A tryptophan on a short helix near the C-terminus marks one end of this site on the methylated-DNA--[protein]-cysteine S-methyltransferase of Candidatus Kinetoplastibacterium. The site also takes in a loop and the phenylalanine-bearing helices on either side of it.

Target sequence: MIEEREYMFYCFFESPMGTIKLVSVNDSIISVSFCDMDSIFTNNIKNHYVLKLGVSPVLNIAINQLNQWFRKERFDFDLPLKFYGTDFQKSVWSNLRFLRFGNTISYKEFSCFLGRPKSYRAVSQAISHNPILILNPCHRVVAINTELSGFSGGLSRKQQLLNHEGHLYTDCSKNSKCLAEWEHGESFI

The starting design, a 64-residue helical minibinder: MSEEERRRKLSFFTMRMSRAMREGKMSYEEAVRRVRKVARENGVSERALRKSLFDLKRTYREIQ

Predicted complex (target, then binder):
């Protein structure tokens, strides 16, 4: 009897912020990433699956919801997500769902929310390894001073996602970007 | 305290209420009452309060 490996489907979605790669296994989304970035997570498990370029049923649903989200016709996602990682990582990632569109929280506040107020550096590292961007909203966790570190003289995707959600930033040319005001959250009320 | 800071703090409180609702530890009506009370006590704008109430309503619908 020949054992049949399951498929890992992947496909691409053209977003206003760049090309996004989506990956599903069975009926769950397991990865969402920008194509100019490596996805270390999927490399760790792909040996258990047959890689197939294609739009699985759950990927088709995800593409439709992402289209709606980028057009500000949807503000939350209704999609099955599955996380692979340590128990600590999965705890952090599963709790990102409490962060709603147009809201932000500091790393310290989020660590307190998790019941781990002394562990915000470890929480920050877990957030930075979130395998499912946008659908699992790690971009809504910001530094205490609301800095968005990264690219001197340019926009990061985190800033672009927050701007999409109605946050306004001042470009501090010698300094990090600073969260100024929330303006556009009312579009969904 | 700035308006943005008051809005962020109400959002954090609202997240705690949402978790309590999902865990079966708080009713939707009680969560709304507590969010309204915190907003009133801290001088939160009507805009920020409406956002928090909208977020609670979304959570309520999701757990039905």
């Amino acid at each position: 009897m020949i054992e049949e490996r399951e498929y890992m489907f992947y496909c691409f979605f053209e977003s206003p912020m760049g090309t996004i790669k989506l990956v599903s296994v069975n009926d769950s989304i397991i990865s969402v990433s920008f194509c100019d970035m490596d996805s270390i997570f999927t490399n760790n498990i792909k040996n258990h699956y047959v890689l197939k370029l294609g739009v699985s049923p759950v990927l088709n649903i995800a593409i439709n919801q992402l289209n709606q989200w980028f057009r500000k016709e949807r503000f939350d996602f209704d999609l099955p997500l599955k996380f692979y990682g340590t128990d600590f990582q999965k705890s952090v990632w599963s709790n990102l769902r409490f962060l709603r569109f147009g809201n932000t929280i500091s790393y310290k506040e989020f660590s307190c929310f998790l019941g781990r107020p002394k562990s915000y550096r470890a929480v920050s590292q877990a957030i930075s390894h979130n395998p499912i961007l946008i659908l699992n909203p790690c971009h809504r966790v910001v530094a205490i001073n609301t800095e968005l570190s990264g690219f001197s003289g340019g926009l990061s995707r985190k800033q672009q996602l927050l701007n999409h959600e109605g946050h306004l930033y001042t470009d501090c040319s010698k300094n990090s970007k600073c969260l100024a005001e929330w303006e556009h959250g009312e579009s969904f009320i | 305290m700035s308006e943005e800071e008051r809005r962020r703090k109400l959002s954090f409180f609202t997240m705690r209420m949402s978790r309590a609702m999902r865990e079966g530890k708080m009713s939707y009506e009680e969560a709304v009452r507590r969010v309204r009370k915190v907003a009133r006590e801290n001088g939160v704008s009507e805009r920020a309060l409406r956002k928090s109430l909208f977020d609670l309503k979304r959570t309520y619908r999701e757990i039905q």

All structures and binding effects here, however plausible, were computed and not measured.

Binder helix 1 lay along target F98, I105, E109 and F113, while helix 3 faced target R100, N103 and W182. Each variant was compared with the template, the best design up to that point. Residues numbered up to 64 belong to the binder, and higher numbers to the target.

Summary for R16→K + R47→L + D55→N: a predicted setback. On helix 1, R16 had rested against target F113. On helix 3, R47 had leaned on W182, and D55 had touched R100 and hydrogen-bonded to N103. Asparagine gave up a negative charge beside the target's arginine, a possible cost, but the variant could not be placed reliably enough to tell.

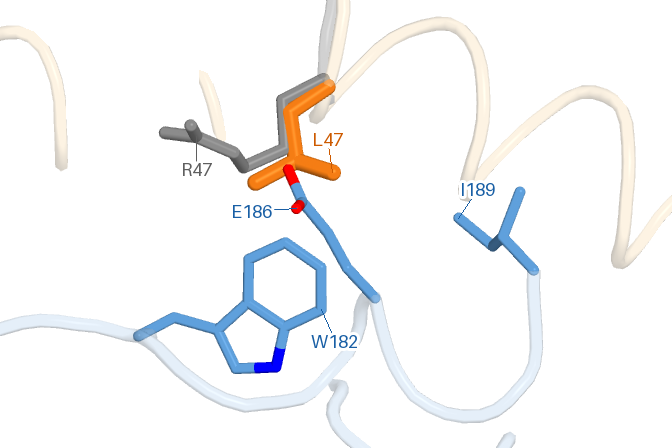
R47→L near target W182, E186 and I189, overlaid on the template's pose, with the old side chain gray, the new one orange and target residues blue. Only one of the repeated predictions is pictured each time, with dashes for its possible hydrogen bonds; only those that persist from model to model count as bonds in the text.

Checked in silico, K51→S + R58→N looked like a major downgrade. From helix 3, K51 had hydrogen-bonded to the target's F101 backbone and N103 while lying against W182, F188 and I189. R58 had formed a salt bridge with D76. Both replacements were shorter and uncharged, and probably could not reach those partners, though no dependable pose emerged.

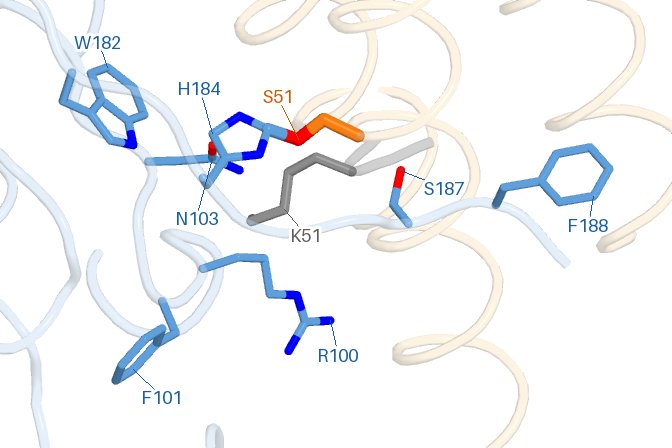
K51→S with target F101, N103, W182 and F188.

In the R22→K + D55→E variant, the predicted interaction with the target was greatly weakened. R22, on helix 1, had touched target F98, close to the like charge of R100. Both mutations conserved charge, so shape may have mattered: glutamate's extra carbon could have spoiled the fit D55 had with R100 and N103. The binder's position was too uncertain to confirm this.

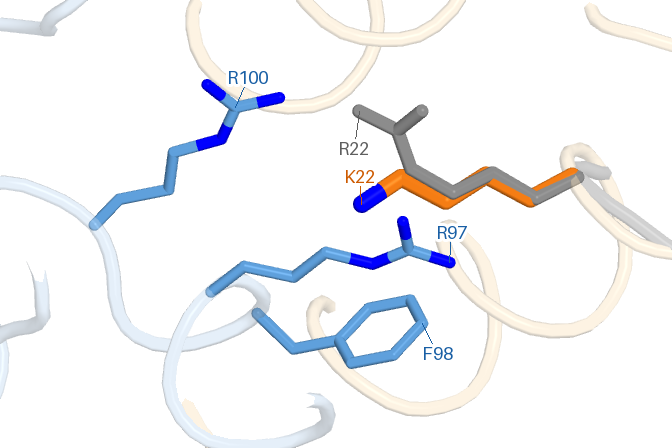
R22→K near target R97, F98 and R100, overlaid on the template's pose.

E4→K + R7→D + F12→Y was assessed, and the computed verdict was a loss. On helix 1, E4 had hydrogen-bonded to the backbone of target W182, R7 had bonded to the backbone of G102 and touched W182, and F12 had sat against E109 and F113. With two charges reversed, a hydroxyl added and no trustworthy model of the complex, the cause stayed open.

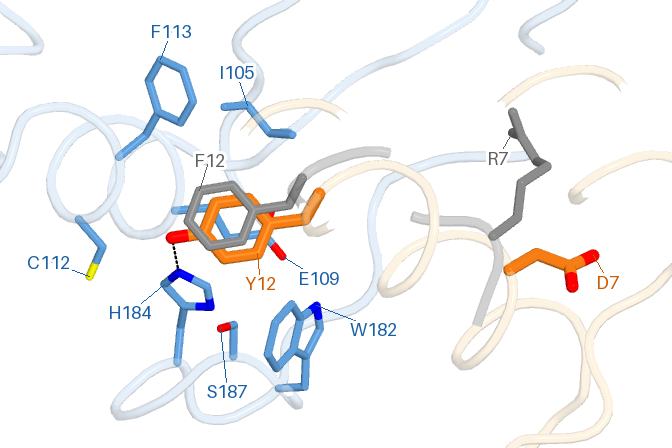
F12→Y and R7→D with target E109, F113 and W182.

The binder with R16→F + R19→K + R47→E was predicted to bind far more avidly than the template. F16 kept the contact with target F113, now ring against ring. K19 still lay on F98 and F113 but lacked arginine's hydrogen bond to the F113 backbone, and E47 made no lasting contact. Elsewhere, R8 gained hydrogen bonds to T104 and S18 met F98, while R7 lost its bond to G102 and F12 left F113. An aromatic partner plausibly suited F113, although no mutation could be credited alone. All three entered the template.

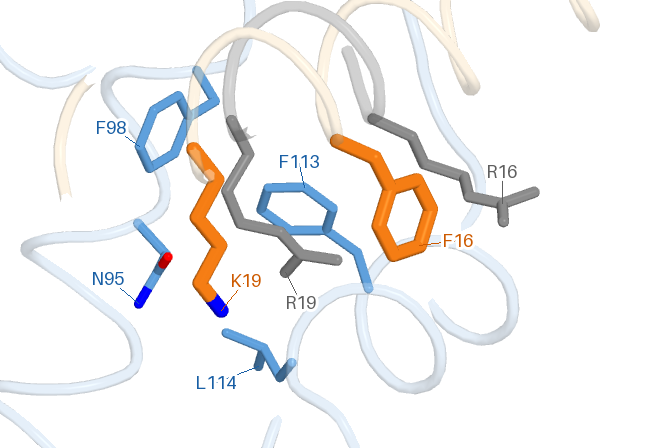
R19→K and R16→F with target N95, F98 and F113.

Against the target, S11→I + K51→H made for a worse binder in the prediction. On helix 1, isoleucine traded serine's hydrogen bond to target N103 for nonpolar contact with N103 and I105. H51 retained the bond to the F101 backbone. The binder shifted, and R8 lost its bonds to T104 while picking up I144; F12 moved from I105 to F113. These exchanges did not clearly explain the decline.

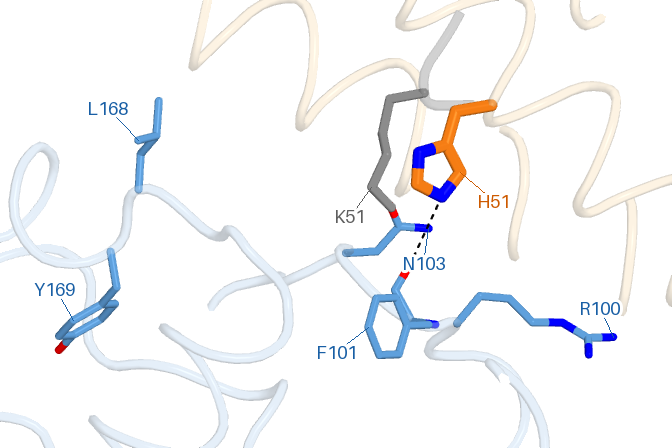
K51→H with target R100, F101, N103 and Y169.

Summary for K51→V + R58→M + T59→V: a severe predicted setback. These helix 3 positions had supplied a hydrogen bond to the target's F101 backbone, the salt bridge with D76 and a hydrogen bond to R100, respectively. Hydrocarbon and thioether side chains could not replace those links, which may be why the binder found no convincing placement.

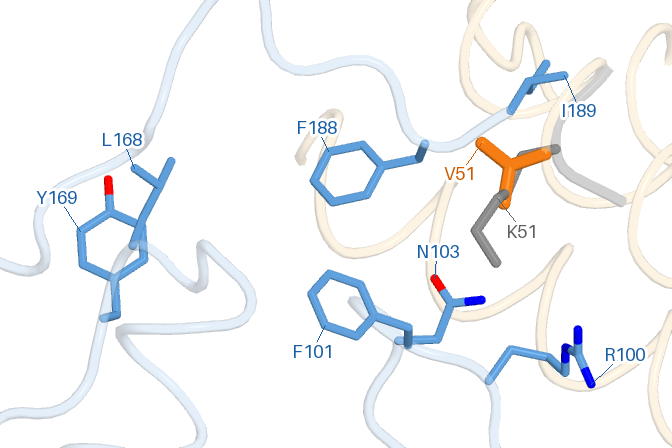
K51→V with target R100, F101, N103 and Y169.

Modelling F12→L + K51→H suggested a steep downgrade. F12 had spanned target I105 and E109, whereas the smaller leucine reached only E109. H51 bonded to N103 instead of the F101 backbone, the pose shifted, and R8 again lost its bonds to T104. The result was poorer than when H51 accompanied I11, hinting that the ring at 12 was useful, though the comparison did not isolate it.

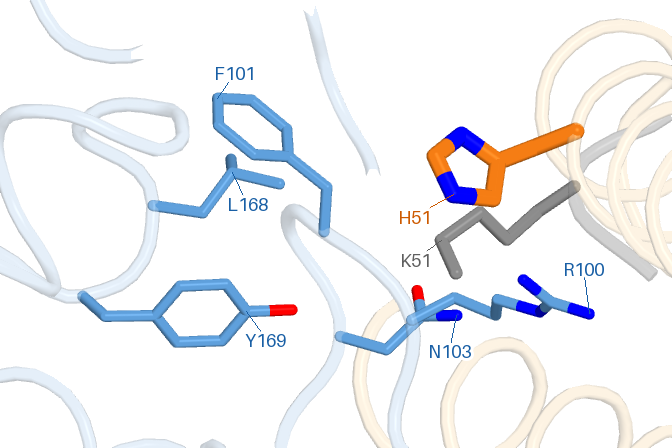
K51→H with target F101, N103, L168 and Y169.

With K19→S + K51→W, the computed interaction was much weaker. K19 had laid its long chain across target F98 and F113, which serine was probably too short to do. Tryptophan brought a bulky ring to the spot where a slender lysine had reached the F101 backbone. Either could have hurt, and the modelled arrangement was too doubtful to separate them.

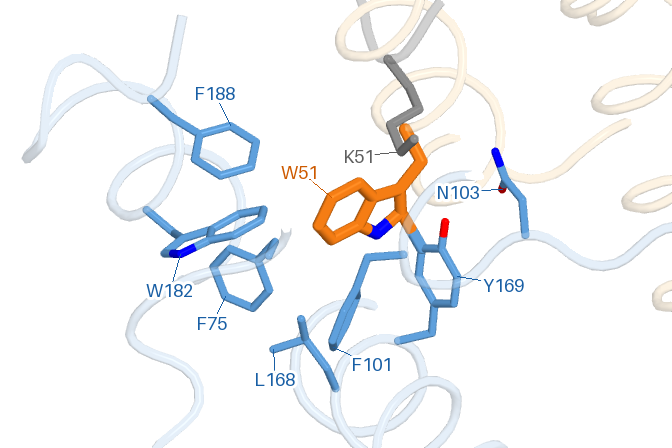
K51→W with target F101, N103, Y169 and W182.

For K19→R + K51→H, the predicted verdict was a heavy loss. Arginine kept the contacts with target F98 and F113 and restored its hydrogen bond to the F113 backbone. H51, however, had no steady partner. As the binder shifted, R8 lost its bond to the T104 backbone and R22 left R97. Recovering a hydrogen bond thus did not guarantee a better interface overall.

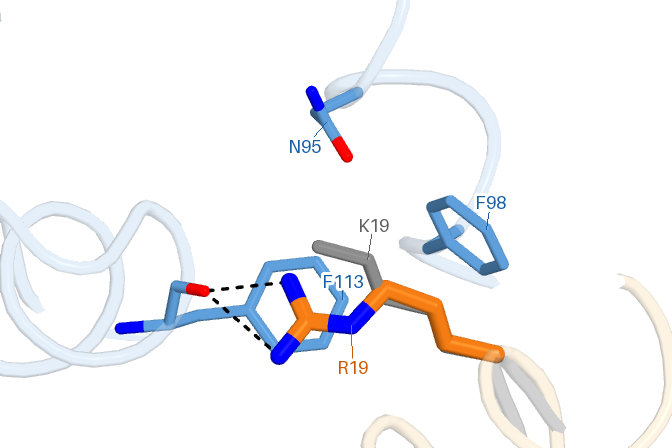
K19→R with target N95, F98 and F113, the template overlaid on the variant's pose.

The binder carrying S11→I + R22→Y was expected to bind more avidly than the template. I11 rested on target N103 in place of serine's hydrogen bond. R22 had sat near the positive charges of R97 and R100; tyrosine kept the contacts with R97 and F98 and added a hydrogen bond to R97, presumably easing repulsion too. In the shifted pose, F12 regained F113 and K19 bonded to N95, while R8 lost a bond to T104. Both mutations were carried forward. Since I11 had also appeared in a losing variant, its own contribution remained unclear.

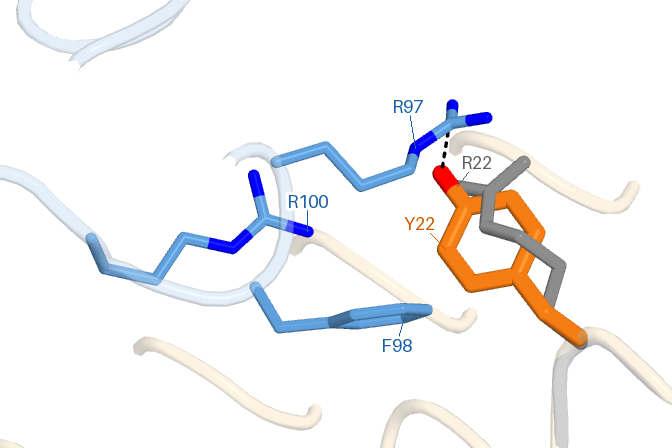
R22→Y with target R97, F98 and R100, the preceding template overlaid on the variant's pose.

R7→M + T59→Q made for an essentially unchanged binder by computation. Methionine gave up the contact R7 had with target Y169. Glutamine preserved threonine's hydrogen bond to R100 and also lay against F98 and R100, while binder E62 came near the like-charged D76. The effects may have been small or may have cancelled, and the template stayed as it was.

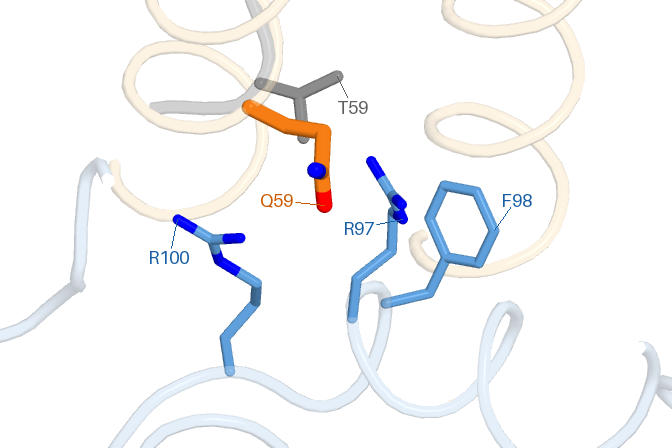
T59→Q with target R97, F98 and R100, the template overlaid on the variant's pose.

Summary for S18→G + K19→Y: a large predicted setback. Serine had rested on target F98, which glycine hardly grazed. Tyrosine still covered F98 and F113 but lost lysine's hydrogen bond to N95. Glycine also tends to destabilize helices, so the cost may have gone beyond the missing contacts. Adding a ring beside the target's phenylalanines was not enough here.

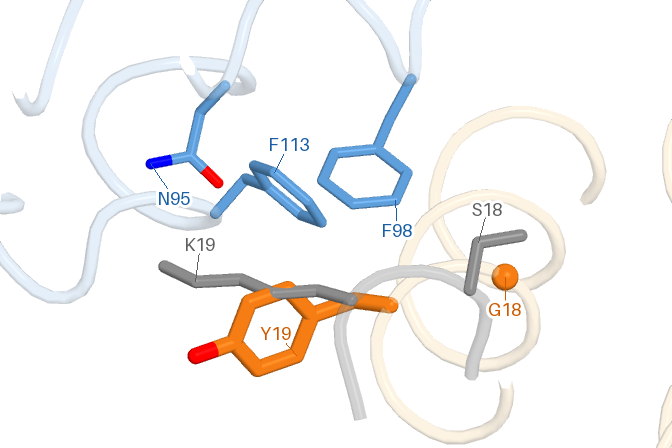
K19→Y and S18→G with target N95, F98 and F113.

Checked in silico, Y22→W + K51→E looked like a wash. Tryptophan stayed on target R97 and F98 without tyrosine's hydrogen bond. E51 gave up lysine's bonds to F101 and N103 and its contacts with Y169 and W182, and in the shifted pose D55 lost N103. The contacts did not explain why so much could go at no apparent cost, but K51 was evidently dispensable in this setting. Neither mutation was kept.

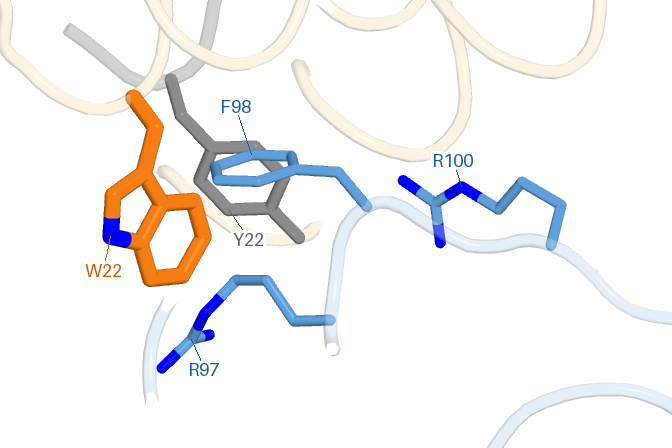
Y22→W with target R97, F98 and R100.

In the R8→M + M15→Q + R36→E variant, the modelled interaction was sharply weakened. On helix 1, R8 had touched target I105 and formed a salt bridge with E109, while M8 only brushed T104 and E109. M15 had nestled among F98, L99, I105 and F113, but Q15 retained only F113, as might be expected of a polar amide in a greasy patch. On helix 2, E36 lost arginine's marginal contact with F188 and I189. The pose shifted, and the helix 1 changes seemed the likelier causes.

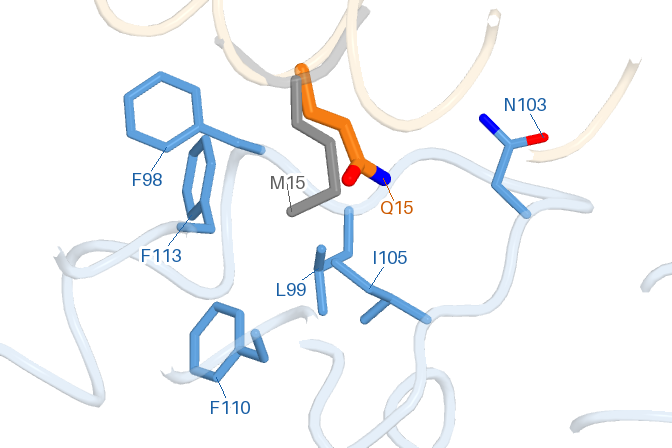
M15→Q with target F98, L99, I105 and F113.

S18→A + E47→T + E62→K drew a computed verdict of a large loss. Alanine stayed on target F98, and threonine dropped what had been only glancing contact with C172, S173 and L179. On helix 3, E62 had formed a salt bridge with R100. In a different pose, K62 instead met L79 and P80 and made a backbone-to-backbone hydrogen bond with L81. Reversing the charge opposite R100 may have displaced the binder.

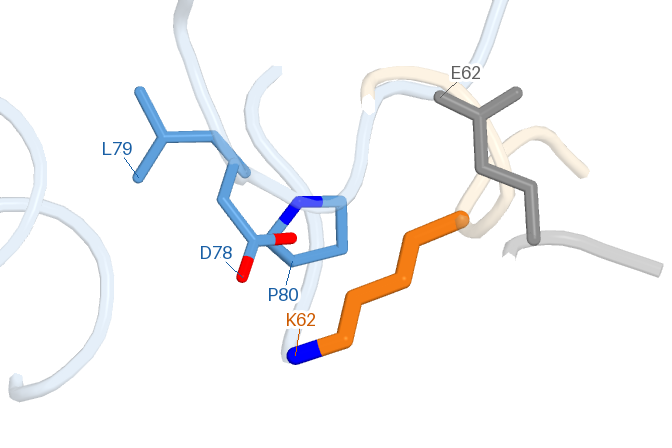
E62→K with target D78, L79 and P80, the template overlaid on the variant's pose.

The best design overall carried S11→I + R16→F + R19→K + R22→Y + R47→E. It was predicted to bind far better than the starting design, and its interface was modelled with confidence.

Final sequence: MSEEERRRKLIFFTMFMSKAMYEGKMSYEEAVRRVRKVARENGVSEEALRKSLFDLKRTYREIQ

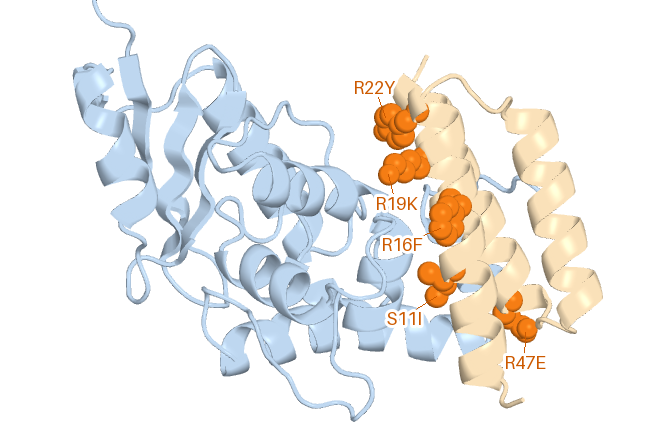
The final complex, with the target pale blue, the binder pale orange and side chains that differ from the start as orange spheres.

Taken together, the predictions favored a helix 1 that covered the target's F98, L99, I105 and F113 patch, with methionine at 15, phenylalanines at 12 and 16 and isoleucine at 11 against N103. At the edges they favored arginine at 8 for E109, serine at 18 on F98, lysine at 19 reaching N95, and an uncharged aromatic at 22 beside R97.

On helix 3 they favored complementary charges: D55 and E62 near target R100, R58 opposite D76, and a side chain at 59 able to hydrogen-bond to R100. K57 and R61 also paired with target E186, though neither was varied. Lysine at 51 linked F101 and N103 and was a reasonable default, with glutamate tolerated alongside W22.

The changes to avoid, by these predictions, were a polar residue at 15, shrinking 12, 18 or 19, histidine at 51, stripping the polar groups from helix 3, and a positive charge at 62. Each was tested only together with other mutations, so these cautions remained inferences.